# Reading a Helical Binder Against Ribosomal Protein uL10

Asp126 is the residue to find first on this target: an acidic side chain in a loop, with the basic Lys35 close by and greasy Leu125 and Ile130 on the strands around it. The target is the bacterial large ribosomal subunit protein uL10, which helps form the base of the ribosomal stalk. Further along the site, target helices offer the basic Arg148 and Arg180 and the oily Leu151, Ile155 and Phe173.

Target sequence: MSPIGAEAHGRRWRMPTPRKASQIAALADKLGRAKLAIVADYRGLKVKDLSALRRQLGGHHSELEVAKNTLLTKAAADAGVNVGTTLFKGPTAIAFCFDDVVEPAKVIADFARTSRILSVRGGLLDGNLIGADGVASLATLPPVDQLRAQLVGTISGPLSNTVGVLNAVLQTFVATLEARSEQISGHAA

The binder is a minibinder of 63 residues. Helix 1 supplies most of the contacts, and a loop leads into helix 2, which adds more.

Starting design: DLPNFEPSEDLTPEEERAFVYFLLFRRLVRELIEEGLVSEGEREQLLRQVEEMRRQLEEMVAQ

Folding the sequences together gives this model.
Amino acid sequence: MSPIGAEAHGRRWRMPTPRKASQIAALADKLGRAKLAIVADYRGLKVKDLSALRRQLGGHHSELEVAKNTLLTKAAADAGVNVGTTLFKGPTAIAFCFDDVVEPAKVIADFARTSRILSVRGGLLDGNLIGADGVASLATLPPVDQLRAQLVGTISGPLSNTVGVLNAVLQTFVATLEARSEQISGHAA
Amino acid sequence: DLPNFEPSEDLTPEEERAFVYFLLFRRLVRELIEEGLVSEGEREQLLRQVEEMRRQLEEMVAQ
């Protein structure tokens, strides 16, 4: 049977009824491609605030989407991502970060602070569940290109002879581990 | 392919920060390898570093 009727000029903003299977597939694809997904409670944000945040994230190769938790949960399962039990509870907005992980985290952290409405629940970094404190830690780092250049500059010689890493991420990691190890050893008495 | 760590329990803020830094380092190493920016010797050294960080993180969390 041939379709009847021609498309009208211009776009209509009526949303068609979405197909769950298509939405789940699109979400699963983004979860698989994103280097970082930041999950936030957007309850109380106005449409204009969400639009502004979406535009800011777009400047950093990132996409903001409001999605139903049942679809996100199925999409995460399809993508093979462990999301725990609390990540997709309540009104959920998710930012998919496809390139940089630091600048989008800064954008969202700043937006949460200034709006006092948006609340970060946690995220998925390289497919691994992290909490809100983990997302905040990302927001404090230098740009990823800078970290990467520092790492490349370090491995030509010093890495082969030391366990220390000279850039901010690696030095902070070593310092964190050494502080934890001293704490544990100090209780051996 | 690269060493990974999956916590089985809730992490303290200190442990969470270390976990996030491990994940970022691991990703940076993977990217350098995939882009062909490191020699085979450097690749092996970086992989050993990722495994050592994973082991230290596992020990930290296990107490």

In the starting model, the binder's Arg26, Arg27 and Arg30 form salt bridges with target Asp126, while its Glu31 and Glu35 pair with target Arg148. Each variant below is built on the reference, meaning the best design so far, and replaces it only if predicted to be better. Structures and binding outcomes alike are computed estimates; nothing here has been measured.

## 1. Leu23Arg with Arg27Ile

What happens when helix 1 of the binder gains a charge at position 23 and loses one at position 27? The modelled interaction gets much weaker, and the starting design stays the reference. Leu23 packs on target Leu125 and Asn128. Arg23 still reaches both, and adds a hydrogen bond to Asn128. Ile27 rests on target Leu125 and Asp126 but gives up Arg27's salt bridge with Asp126. Placing a charge beside oily Leu125 probably costs more than the new hydrogen bond returns, though the two mutations are not separated.

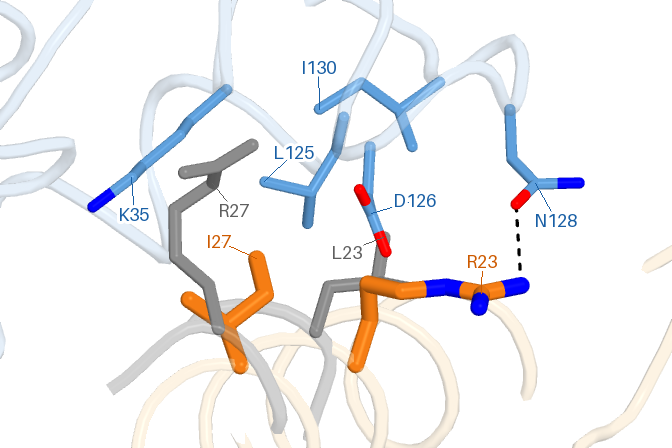
Close-up of Leu23Arg and Arg27Ile with target residues Lys35, Leu125, Asp126, Asn128 and Ile130; the old side chains are gray, the new ones orange and the target's residues blue. Dashes in these pictures mark polar contacts in a single prediction; the discussion ignores those that don't recur across predictions.

## 2. Glu15Asp with Leu37Trp

Can a shorter acid on helix 1 and a large aromatic in the loop add grip at the edges? This variant is a poorer predicted binder, so the reference is unchanged. Asp15 does form a salt bridge with target Arg180, which Glu15 only grazes. Trp37, however, finds no lasting contact, where Leu37 at least brushed target Arg148. The binder's Leu28 and Glu35 also lose their contacts with Arg148. That loss may outweigh the new salt bridge, but which mutation causes it is unclear.

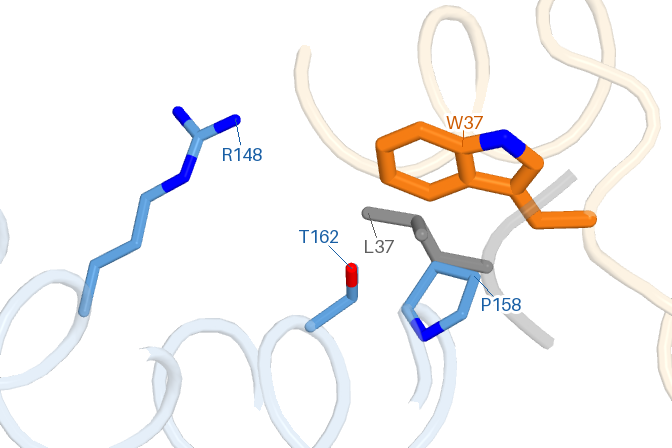
Close-up of Leu37Trp with target residues Arg148, Pro158 and Thr162.

## 3. Glu35Arg

What if the acid at position 35, near the end of helix 1, becomes a base? The mutation is predicted to impair binding, and the starting design remains the reference. Glu35 forms a salt bridge with target Arg148. Arg35 instead sits near both Arg148 and Lys35 of the target, all positively charged. Repulsion in place of attraction is the likely reason, and here a single mutation carries the whole effect.

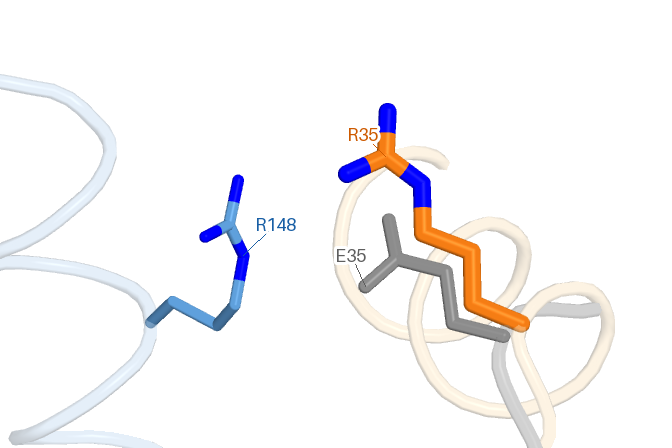
Close-up of Glu35Arg with target residue Arg148.

## 4. Leu23Gly with Arg26Glu

Does helix 1 still hold if position 23 loses its side chain and position 26 reverses its charge? In silico, the variant underperforms the reference by a wide margin, and the reference stays. Leu23 had packed on target Leu125 and Asn128, and Arg26 had paired with target Asp126. Neither replacement is placed with any confidence by the model. Glycine offers no side chain to pack, and glutamate would be expected to repel Asp126; the two effects cannot be told apart.

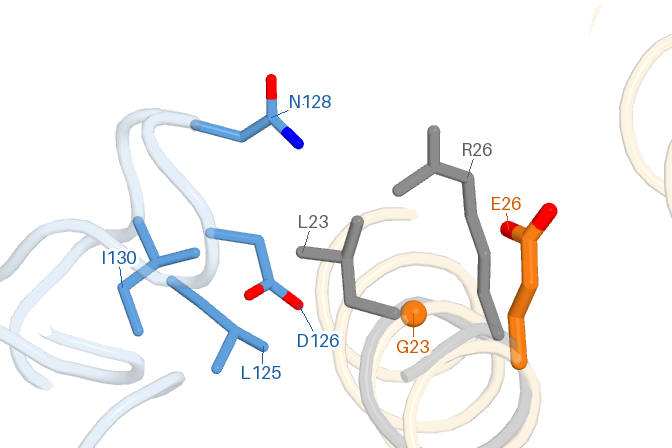
Close-up of Leu23Gly and Arg26Glu with target residues Leu125, Asp126, Asn128 and Ile130.

## 5. Glu42Asn with Leu57Glu

Could helix 2 do more with a neutral side chain at position 42 and an acid at position 57? The modelled interaction gets weaker, and the reference holds its place. Oddly, both new residues gain contacts: Asn42 packs on target Ile155 and Glu57 on target Gln171, where Glu42 and Leu57 had nothing steady. The whole pose shifts as well, with the binder's Phe19 reaching target Phe173 while its Glu16 leaves Ile130. These contacts do not explain the poorer prediction.

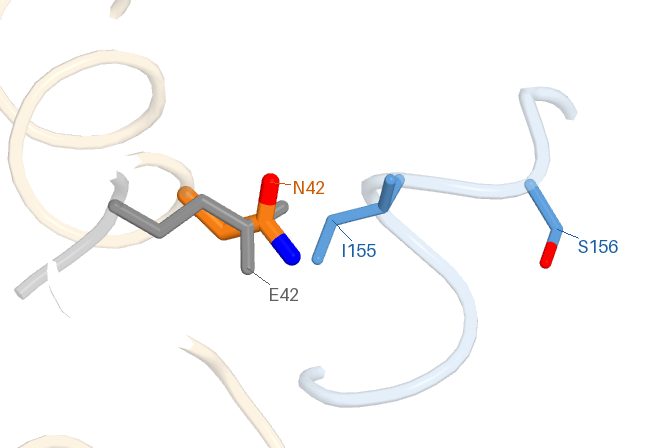
Close-up of Glu42Asn with target residues Ile155 and Ser156.

## 6. Glu14Gly

How much does the acid at position 14, early in helix 1, contribute? Removing its side chain leaves predicted binding essentially level, so the reference is kept. Glu14 only skims target Thr176, Ala179, Arg180 and Gln183, and Gly14 keeps just a light touch on Thr176. A side chain that holds so loosely probably has little to lose.

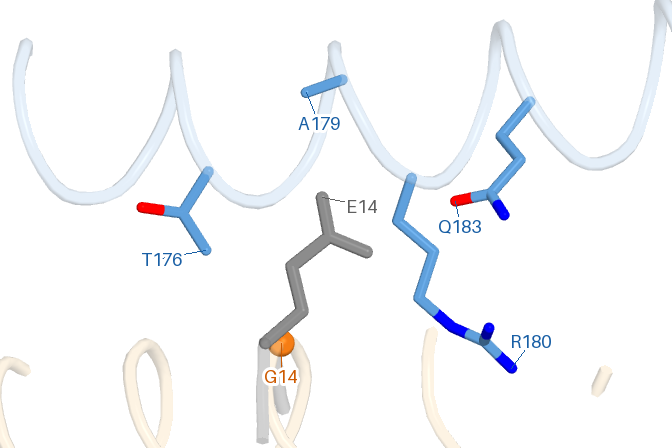
Close-up of Glu14Gly with target residues Thr176, Ala179, Arg180 and Gln183.

## 7. Phe19Tyr with Leu23Glu

What follows from adding a hydroxyl at position 19 and an acid at position 23, on the same helix? The variant is a far poorer predicted binder, and the starting design is still the reference. Phe19 had packed on target Asn128 and Ile130, and Leu23 on Leu125 and Asn128. In the new model neither side chain settles reliably. An acid in place of leucine, beside Leu125 and near the acidic Asp126, is a plausible cause, but the pair does not prove it.

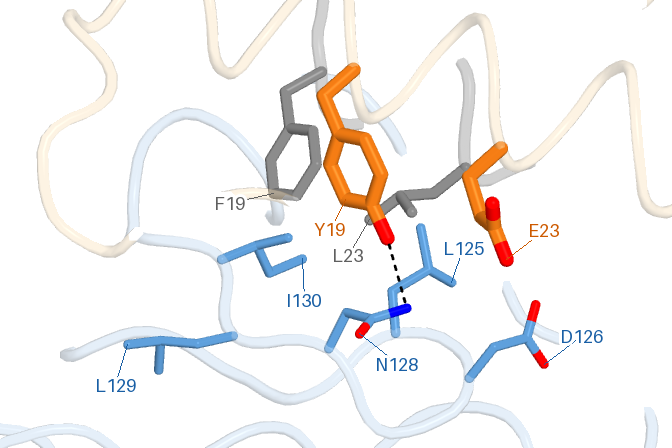
Close-up of Leu23Glu and Phe19Tyr with target residues Leu125, Asp126, Asn128, Leu129 and Ile130.

## 8. Leu28Tyr

Will a larger, aromatic side chain at position 28 in helix 1 find a better resting place? It is predicted to impair binding, and the reference does not change. Leu28 lies against target Arg148, whereas Tyr28 turns to target Leu166. Elsewhere the binder's Gln49 gains target Leu170, but Glu16 lets go of Ile130. The extra bulk may disturb the fit, although the contacts show an exchange more than a clear loss.

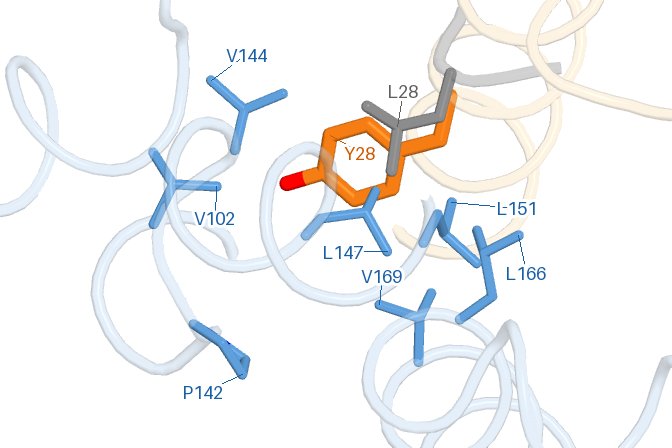
Close-up of Leu28Tyr with target residues Val102, Pro142, Val144, Leu147, Leu151, Leu166 and Val169.

## 9. Glu42Gln

What does position 42 of helix 2 gain if its acid becomes the matching neutral amide? This variant outperforms the reference in silico and becomes the new reference. Glu42 has no steady partner, while Gln42 makes a hydrogen bond to the backbone of target Ile155. The pose also shifts. Losing the charge while keeping the length plausibly suits this spot; the shorter Asn42 touched Ile155 without that hydrogen bond, though it was tried alongside Leu57Glu.

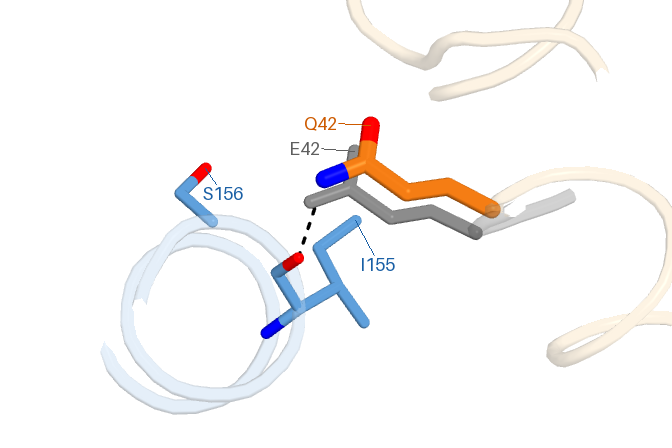
Close-up of Glu42Gln with target residues Ile155 and Ser156.

## 10. Phe19Arg with Phe25Leu

Now starting from the Gln42 design, can helix 1 do without two of its aromatic rings? Predicted binding is about the same, so the Gln42 design remains the reference. Phe19 packs on target Ile130; Arg19 instead makes a hydrogen bond to the backbone of target Leu129. Phe25 packs on target Leu151 and Leu166, and Leu25 keeps no steady contact. The new polar contact may offset the lost packing, but only the pair has been tested.

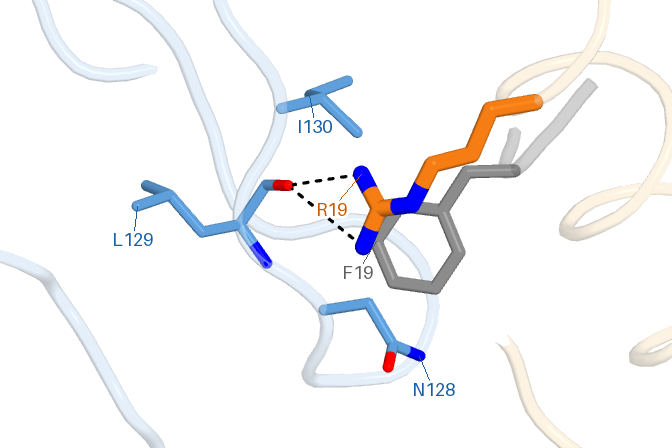
Close-up of Phe19Arg with target residues Asn128, Leu129 and Ile130.

## 11. Leu23Gln with Glu35Ser

Does helix 1 accept an uncharged polar residue at position 23 together with a small one at 35? The computed outcome is nearly flat, and the reference stands. Gln23 keeps Leu23's packing on target Leu125 and Asn128 and adds a hydrogen bond to Asn128. Ser35 drops Glu35's salt bridge with target Arg148. The pose shifts: the binder's Arg26 and Arg30 lose Asp126, while Glu16 gains a hydrogen bond to the backbone of Gly134 and Tyr21 packs on Ser137. Those gains may balance the losses.

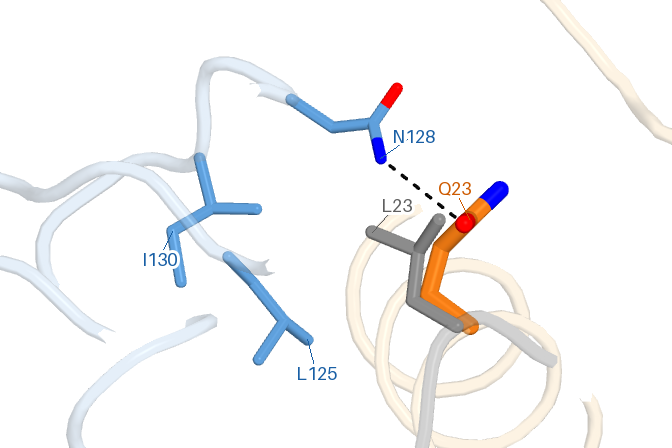
Close-up of Leu23Gln with target residues Leu125, Asn128 and Ile130.

## 12. Phe19Tyr with Val20Ala

What if position 19 takes a hydroxyl while its neighbor on helix 1 shrinks? The pair is predicted to improve binding, and it joins Gln42 in the new reference. Tyr19 keeps Phe19's packing on target Ile130. Ala20 retains only Gly134, where Val20 also met Ile130 and Leu138. Nearby, the binder's Tyr21 gains target Ser137, Leu24 gains Val101 and Gln42 packs on Ile155, while Glu16 loses its contacts with Gly131 and Gly134. The smaller alanine may let the helix settle better, but neither mutation is tested alone.

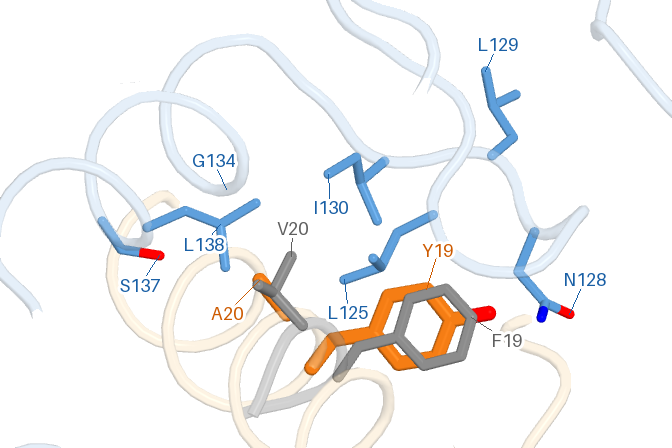
Close-up of Val20Ala and Phe19Tyr with target residues Leu125, Asn128, Leu129, Ile130, Gly134, Ser137 and Leu138.

## 13. Arg27Val

Is the positive charge at position 27 of helix 1 needed? Without it, the modelled interaction is practically unchanged, and the reference is retained. Arg27 forms a salt bridge with target Asp126 but also crowds the like-charged Lys35. Val27 merely packs on Asp126. The binder's Asn4 and Glu16 gain hydrogen bonds, to Asn128 and to the backbone of Gly134, while Tyr21 and Met53 lose Phe173. Attraction and repulsion may roughly cancel at this position.

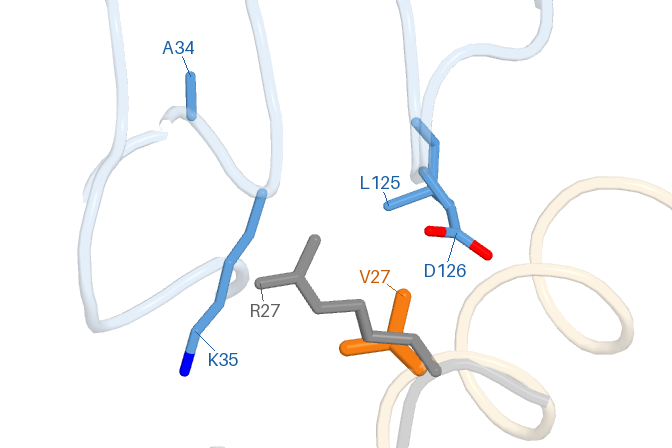
Close-up of Arg27Val with target residues Ala34, Lys35, Leu125 and Asp126.

## 14. Glu31Tyr with Leu46Phe

Can aromatic rings replace an acid on helix 1 and a leucine on helix 2? The variant is a much poorer predicted binder, leaving the reference as it was. Glu31 bridges target Lys35 and Arg148, but Tyr31 barely meets Val152. Phe46 trades target Leu151 and Ile155 for Leu166. The binder's Glu35 also loses its salt bridge with Arg148. Missing negative charge beside two basic residues is a likely factor, with Phe46's share unknown.

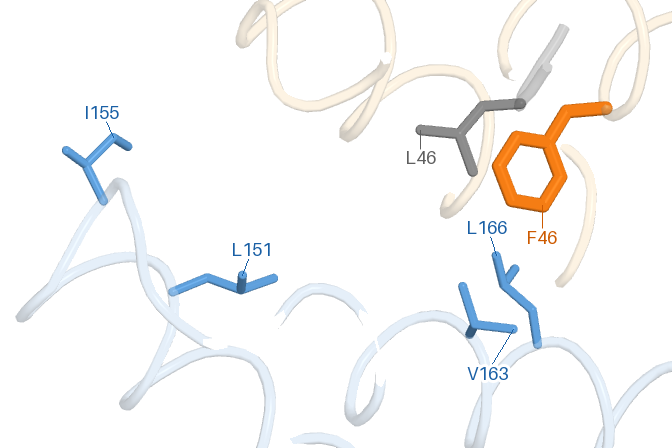
Close-up of Leu46Phe with target residues Leu151, Ile155, Val163 and Leu166.

## 15. Phe25Tyr with Leu32His

How does helix 1 take more polar rings at positions 25 and 32? The predictions put this variant level with the reference, which is kept. Phe25 packs on target Leu151 and Val169; Tyr25 keeps Val169 and swaps Leu151 for Asn167. His32 holds Leu32's contacts with Leu151 and Val152 and adds Ile155. Both rings still pack, which may be why little changes.

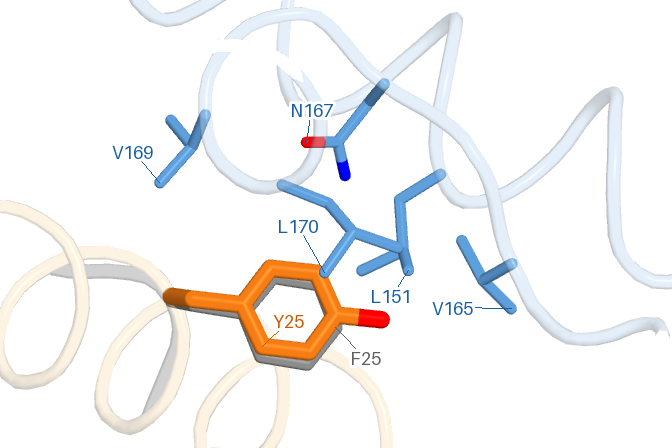
Close-up of Phe25Tyr with target residues Leu151, Val165, Asn167, Val169 and Leu170.

## The design that comes out ahead

The best predicted binder overall carries Phe19Tyr, Val20Ala and Glu42Gln, and is predicted to be far better than the starting design.

Final design: DLPNFEPSEDLTPEEERAYAYFLLFRRLVRELIEEGLVSEGQREQLLRQVEEMRRQLEEMVAQ

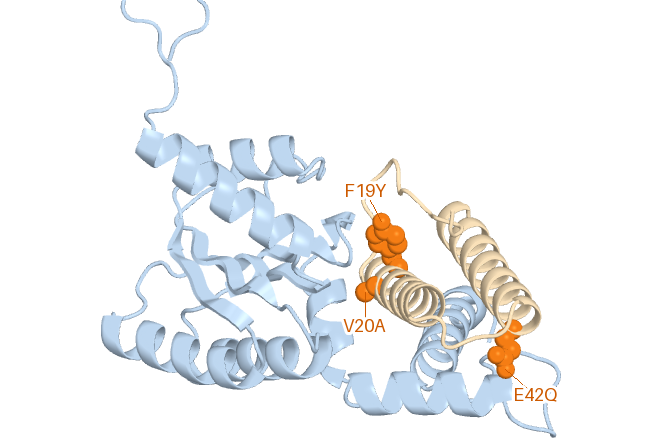
The whole final complex, with the target pale blue, the binder pale orange, and the side chains that differ from the start as orange spheres.

## What this target wants from a binder

The predictions favor a helix 1 that matches the target's charges. Around Asp126 they keep basic residues at 26 and 30; position 27 is more forgiving, since valine does about as well. Facing Lys35 and Arg148, they favor acids at 31 and 35. Arginine at 35 is clearly disfavored, while serine there is tolerated alongside Leu23Gln.

Position 23, against Leu125 and Asn128, suits leucine. Glutamine appears acceptable, but arginine, glutamate and glycine all occur in variants predicted to be far worse, each with a second mutation that may share the blame. Position 19 wants a side chain that can reach the Ile130 strand, and tyrosine does so in the final design. Beside it, a small alanine at 20 fits against Gly134, though its benefit is not separated from that of Tyr19.

Leucine is preferred to tyrosine at 28, whereas 25 and 32 seem to accept modest changes. On helix 2, a neutral glutamine at 42 is the clearest single gain, reaching the backbone of Ile155, and leucine at 46 packs on Leu151 and Ile155. Above all, avoid setting like charges against each other or stranding a charge beside Leu125, and do not assume that a new contact means a better predicted binder.